# Mutating a minibinder against bacterio-opsin activator

The target is bacterio-opsin activator from Halobacteria, possibly a single domain of it.

Target sequence: MSARSTGTSMQAARIALEIPAEHLHPMHQFVCESPAIDRETILERDASGETTTLLLHVAGDRQRYERTIDGVPEVAEWTTTAAQEGFYVYVRTELRTREQQYRQALDRDAVLVVPPVELRSDRTVRQTMVGHSDALSAAIDALPDTVDVEVLRTGTYDRASGAQVSERQREALAAAWDVGYYEVPREGDIEAVAGELDCASSTASDLLRRAERRVVAATLDERA

Starting minibinder: MSKEEVKELEKKQKEVYKEAMEAFKEGNKEKYKKLMEELDKVQLILFRYYGSSLYNKILFYYL

Predicted starting complex, target first:
């Protein structure tokens, strides 16, 4: 396998797949079975030594979640705090023996899984993978035949933004922002945006619609 | 390991998991821990057999 240029080799893919029931953590099994919890999202994970520290967001009933996690023997400590929607969880937990013994052997595919990792109550997980394009494709192709994977979005990785827009689209969004196109109430119209971009109003409108679709898809975690 | 042995382990995995979750819901922490240790042993064998680093990485990412 030949080395590739850095300009064409690093890719990100947001994928969705269903996790077999027998692999679910008891907290996520609870999420899947309880109508009180809609989803949980891993925002940050630090696995060091024999423990894992997680920051999660949970959409659902805080007290029901707290009662359940308090009963999980592997959890050493947990704290929750209110959010505008749902709540955040800080948890420290021991790694399972299987993970401790196997984890050192996992680094074979040159692919990183990066937050956010969204676990939905229907046993689907959505996560972002980063790697060289060939490694990413090969790793997805090597998934067992029984695993239905859906590629939601692809593109170059940009952690600062959830959406991948073209340079021209980004310029259109910036122009729209600067003239107050996105203010409520609106302070600038499409003609003002077009003026900033030095293009026709129909061109500015098309650029914004395409850019907005990508931003909305990323925000909704939907196929772009 | 033969395809038949793998299928037997996969069946065992499902049975042990179901029993572990039942014990968890009943608040039986001792039974839960024992069954999860048994599940770990079975799953480790299956993980080594399948060899898909990405799939195993996804399955391990959760607590």

All structures and binding effects described here are predicted by computation, not measured.

## D40Q

The binder's Asp40, in helix 2, lies against the target's Arg96 and Arg98 and forms a salt bridge with Arg96. Changing it to glutamine is expected to reduce affinity.

Gln40 touches only Arg98, and the binder's Gln43 also loses its hydrogen bond to Arg96. A neutral amide probably suits this positively charged patch less well than a carboxylate. The starting design remains the current lead.

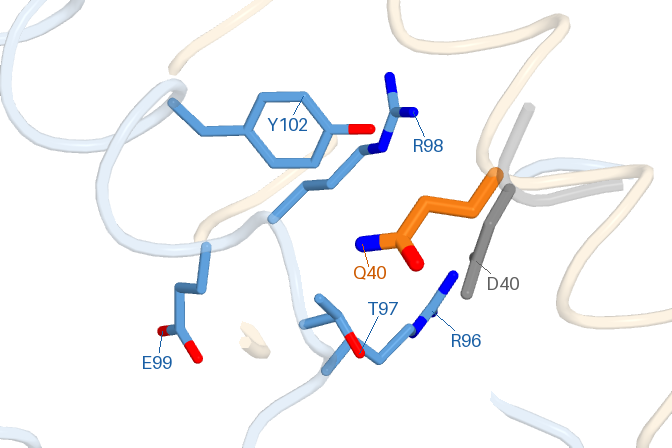
D40Q near target Arg96 and Arg98, with the old side chain in gray, the new one in orange and target residues in blue. These views use one predicted model apiece and draw its polar contacts as dashes; the text follows the consensus of the predictions, so the two can differ.

## Q43N

One helical turn along, the binder's Gln43 hydrogen-bonds to target His23, Arg96, Arg98 and the backbone of Glu22. With asparagine in its place, computed binding goes down.

The variant cannot be placed reliably on the target and is dropped. Asparagine offers the same amide on a side chain one carbon shorter, so it may fail to reach these partners.

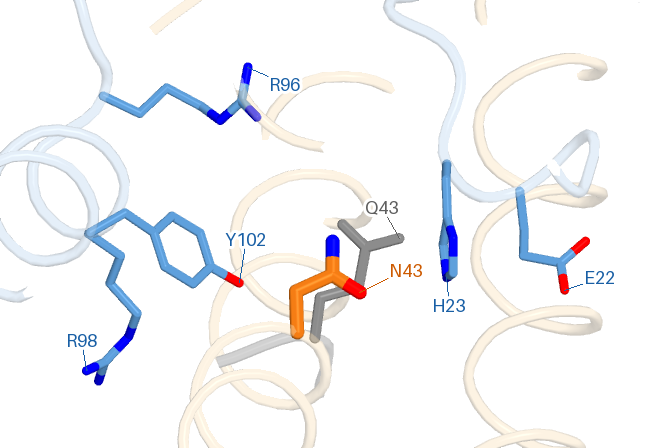
Q43N among target Glu22, His23, Arg96 and Arg98.

## F24R, Y62F and L63I

Phe24, in the binder's first helix, rests on target Pro26, Thr68 and Val72. In the binder's tail, Tyr62 contacts target Ile19, Ile42, Leu119 and Val125, while Leu63 meets target His25 and Leu54. Together, the mutations leave computed binding essentially unchanged.

Arg24 trades its packing for a hydrogen bond to target Gln29, Phe62 keeps its hydrophobic neighbors and adds others, and Ile63 moves to target Arg98 and Tyr102. Gains and losses may cancel. None of these mutations is carried forward.

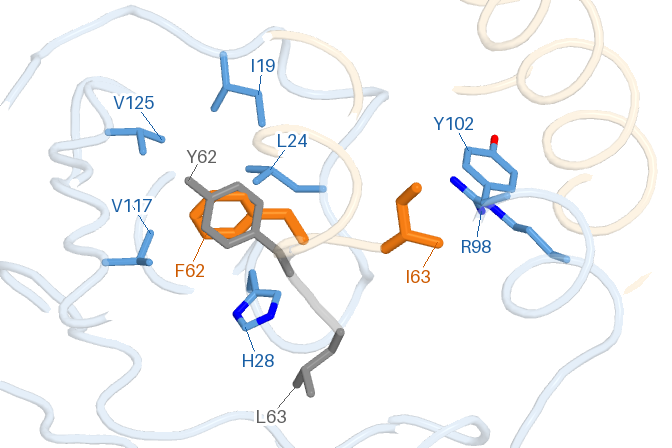
Y62F and L63I with target Ile19, Leu24, Arg98, Tyr102 and Val125.

## D40Q, F47E and N56Y

This variant again replaces the binder's Asp40, the salt-bridge partner of target Arg96. It also changes Phe47, which contacts target His23, Arg98 and Tyr102, and Asn56, which hydrogen-bonds to Tyr102. The combination is expected to reduce affinity and is set aside.

Its modelled position is too uncertain to reveal new contacts. D40Q is unfavorable alone and may contribute, but the roles of the other mutations are unresolved.

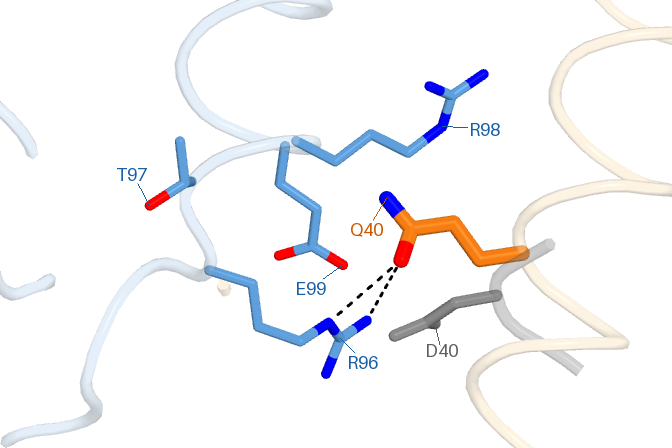
D40Q beside target Arg96, Thr97, Arg98 and Glu99.

## L63W

Leu63, at the binder's C-terminus, touches only His25 and Leu54 of the target. When it becomes tryptophan, computed binding goes up.

Trp63 keeps those contacts and reaches target Met27, Leu56, Ile69 and Val91 as well. The broad indole ring appears to fill a hydrophobic pocket that leucine leaves partly empty. This variant becomes the current lead.

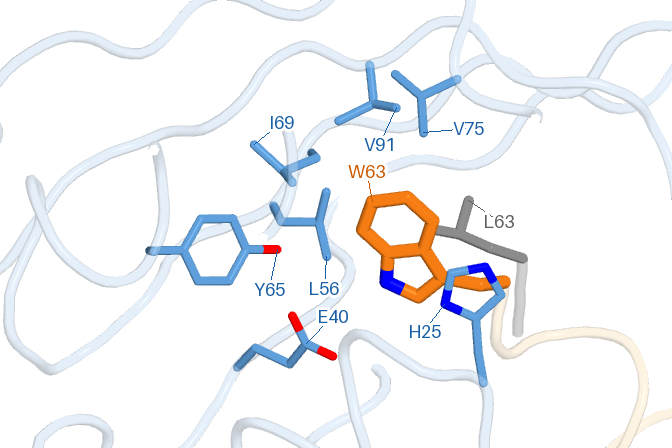
L63W among target His25, Leu56, Ile69 and Val91.

## Q43S, Y61S and W63R

In the current lead, Gln43 links target Glu22, Arg96 and Arg98; Tyr61 lies against target Arg45, Val113, Pro115 and Val117; and Trp63 occupies the hydrophobic pocket. Mutating all three sends computed binding sharply down.

The binder shifts on the target. Ser43 retains only Arg98, Ser61 loses most of its packing, and Arg63 turns toward target Glu99, making a salt bridge but approaching the like-charged Arg98. Lost hydrophobic burial is a plausible cause, though no single mutation can be blamed. The lead stays as it is.

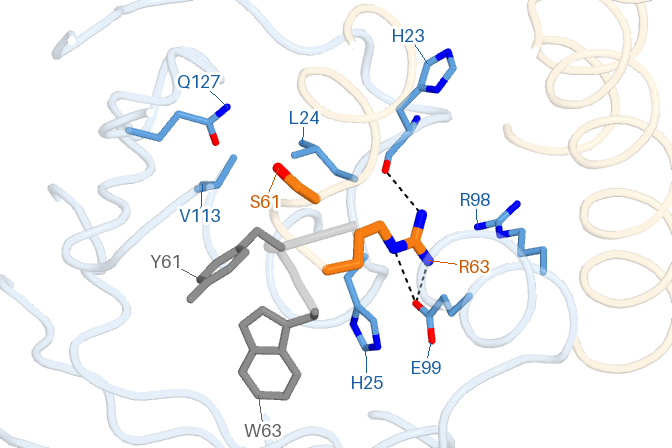
W63R and Y61S with target His25, Arg98, Glu99 and Val113.

## E37N, L54R and F60A

The binder's Glu37 has no lasting contact with the target. In helix 3, its Leu54 nestles against target Met129, Ala139 and Leu143, and its Phe60 against target Arg98, Glu99, Tyr102 and Leu106. This variant is expected to reduce affinity greatly.

The binder settles differently, with Arg54 touching only target Pro144 and neither Asn37 nor Ala60 holding a partner. Removing two hydrophobic anchors likely unseats helix 3, and the variant is discarded.

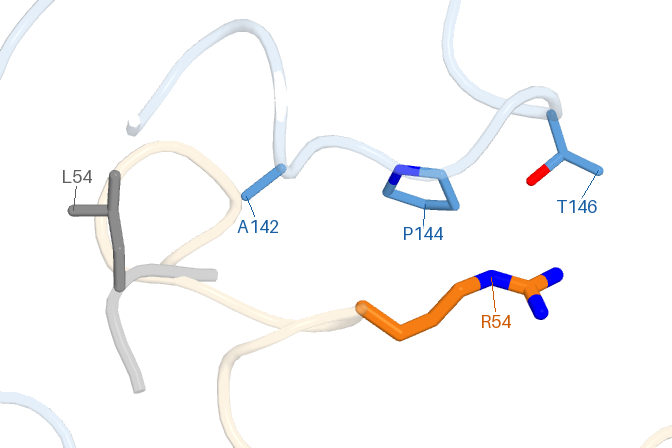
L54R near target Ala142, Pro144 and Thr146, with the old binder superimposed on the new pose.

## Q43H

Here histidine replaces the binder's Gln43, which touches target His23 and hydrogen-bonds to Arg96, Arg98 and the Glu22 backbone. Computed binding goes down.

His43 stays against His23 but makes none of those hydrogen bonds. A rigid ring probably cannot position its donor and acceptor as glutamine's flexible side chain does, so the lead keeps Gln43.

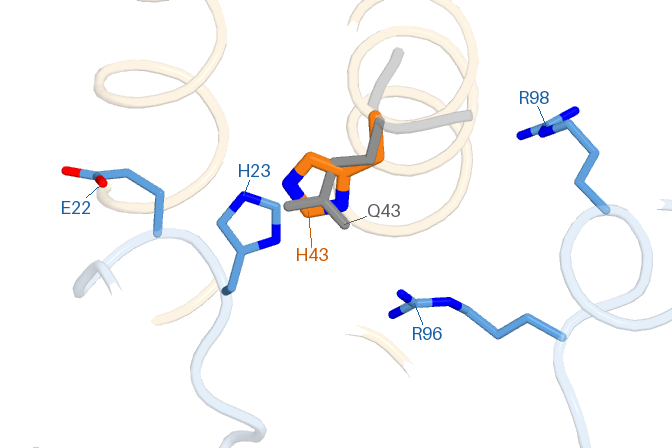
Q43H beside target Glu22, His23, Arg96 and Arg98.

## L39S

Leu39, in the binder's second helix, only grazes target Glu22 and Arg96. Serine at this position is expected to reduce affinity.

Ser39 gains a hydrogen bond to target Arg98, yet the binder's Tyr17 loses its bonds to target Ala21 and Gln29. Leucine may support the binder's own fold, since it favors helices and packs better than serine. The mutation is not kept.

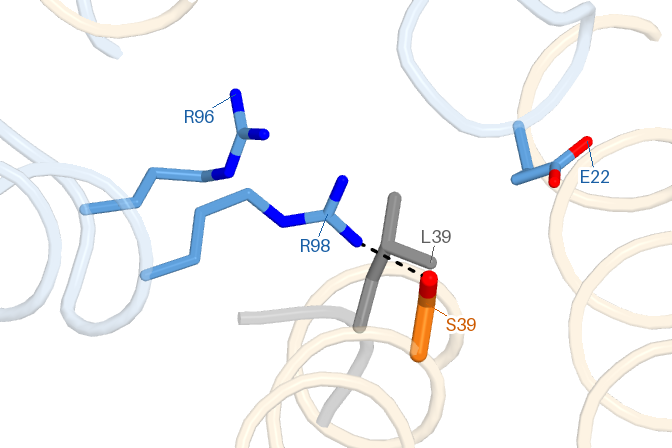
L39S near target Glu22, Arg96 and Arg98.

## S53R, L59Q and W63Y

The binder's Ser53 hydrogen-bonds to the backbone of target Leu106, its Leu59 contacts target Ile19 and His23, and its Trp63 fills the hydrophobic pocket. With all three replaced, computed binding goes down steeply.

Arg53 now touches target Ala142, and Gln59 bonds to His23 but loses Ile19. Tyr63 hydrogen-bonds to target Tyr65 while falling short of Ile69 and Val91. The new polar bonds apparently do not repay the lost packing, although the individual effects cannot be separated. The current lead stands.

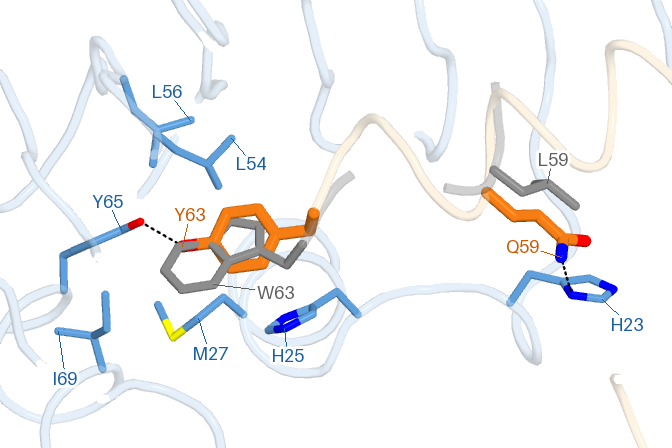
W63Y and L59Q with target His23, His25, Tyr65 and Ile69.

## M36H

Met36, in helix 2 of the binder, makes only glancing contact with target Arg96. Its mutation to histidine is expected to reduce affinity.

His36 merely brushes target Glu74, while the binder's nearby Asp40 loses its salt bridge to Arg96 and its packing against Arg98. The cost may therefore be indirect, arising through a disturbed neighbor. Met36 stays.

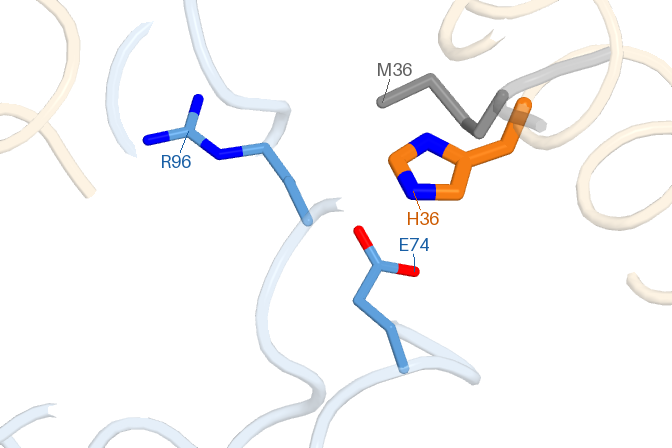
M36H with target Glu74 and Arg96.

## Q13N, R48N and F60K

On the binder, Gln13 contacts target Glu22 and His23, Arg48 engages target Gln101 and Tyr102, and Phe60 sits among target Arg98, Glu99, Tyr102 and Leu106. Computed binding goes far down for this variant.

Both asparagines are left with faint contacts, and Lys60 keeps only a backbone hydrogen bond to target Arg45. Shorter polar side chains and a charge in place of a hydrophobic ring could each contribute. None is adopted.

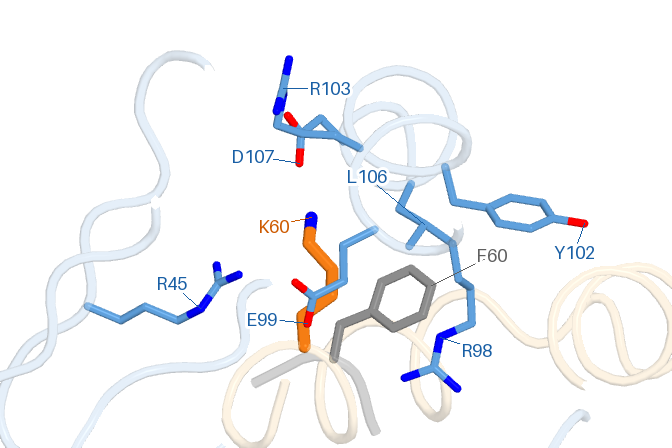
F60K among target Arg45, Arg98, Glu99, Tyr102 and Leu106.

## F24K

The binder's Phe24 covers target Pro26, Thr68 and Val72. Lysine here is expected to reduce affinity substantially.

No dependable binding arrangement emerges, and Phe24 is retained. Losing a ring from a largely nonpolar patch is a plausible cause. However, arginine was tolerated here alongside Y62F and L63I, so positive charge alone is an incomplete explanation.

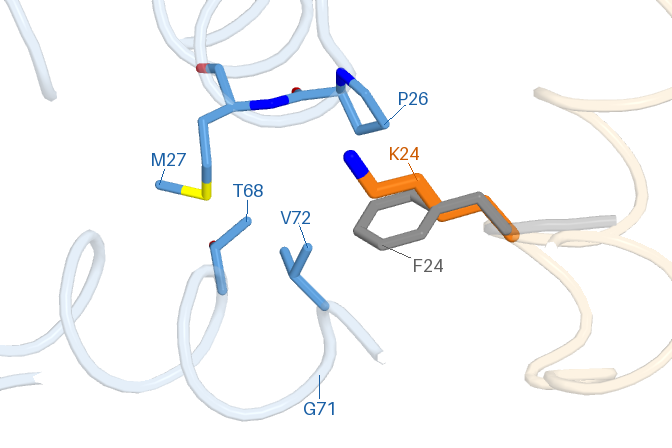
F24K near target Pro26, Thr68 and Val72, with the variant superimposed on the earlier design's pose.

## D40Y

In the current lead, Asp40 lies along target Arg96, Thr97 and Arg98, pairing with the charge of Arg96 and hydrogen-bonding to the Thr97 backbone. With tyrosine, computed binding goes down.

Tyr40 leans on Arg96 and makes a backbone hydrogen bond to target Tyr102, but the salt bridge and the Thr97 bond disappear. As with D40Q, the result suggests that the negative charge matters, and Asp40 remains.

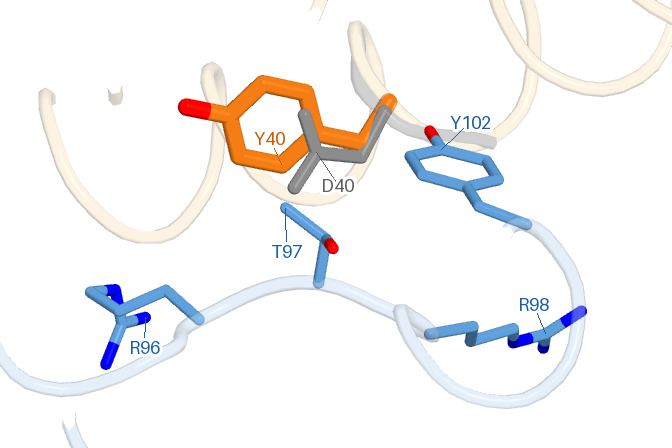
D40Y beside target Arg96, Thr97, Arg98 and Tyr102.

## M21I, L44I and F60L

This variant alters each binder helix. Met21 touches target Pro26 and Gln29; Leu44 touches target Arg98, Gln101 and Tyr102; and Phe60 touches target Arg98, Glu99, Tyr102 and Leu106. Together, the mutations are expected to enhance affinity.

Ile21 adds target Phe30, and Ile44 exchanges Tyr102 for Thr97. Leu60 packs against target Arg45, Glu99 and Tyr102 and preserves the backbone hydrogen bond to Arg45. Reshaping these side chains while keeping them hydrophobic probably improves the fit, though the credit belongs to the set. The variant becomes the current lead.

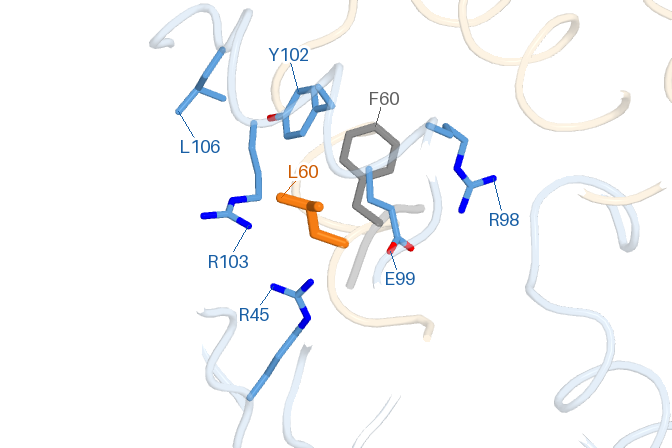
F60L with target Arg45, Glu99, Tyr102 and Leu106.

## The final design: M21I, L44I, F60L and L63W

The best design overall carries these four mutations. They are expected to enhance affinity greatly over the start, and the interface is predicted with confidence.

Final sequence: MSKEEVKELEKKQKEVYKEAIEAFKEGNKEKYKKLMEELDKVQIILFRYYGSSLYNKILLYYW

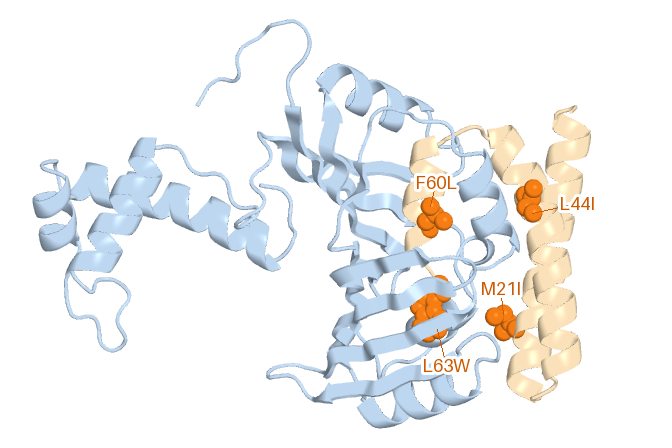
The final complex, with the target in pale blue, the binder in pale orange and side chains that differ from the start as orange spheres.

## What this target wants from a binder

The predictions favor hydrophobic anchors along the binder's third helix and tail. The clearest case is tryptophan at position 63, in the pocket lined by target Met27, Leu54, Ile69 and Val91. Contacts and combined mutations also support nonpolar residues at binder positions 54, 59 and 60 and aromatic rings at 61 and 62. Position 60 need not be aromatic, since leucine serves well alongside isoleucines at 21 and 44.

On helix 2, the predictions favor precise polar partners for target Arg96 and Arg98: aspartate at binder position 40 for its charge, and glutamine at 43 for its reach and hydrogen bonding. On helix 1, they favor phenylalanine over lysine at position 24, beside target Val72.

They argue against removing the charge of the binder's Asp40, shortening or stiffening its Gln43, and replacing its hydrophobic anchors with small or charged residues. Even its Met36 and Leu39 appear worth keeping, a reminder that slight contact with the target does not make a position free to change.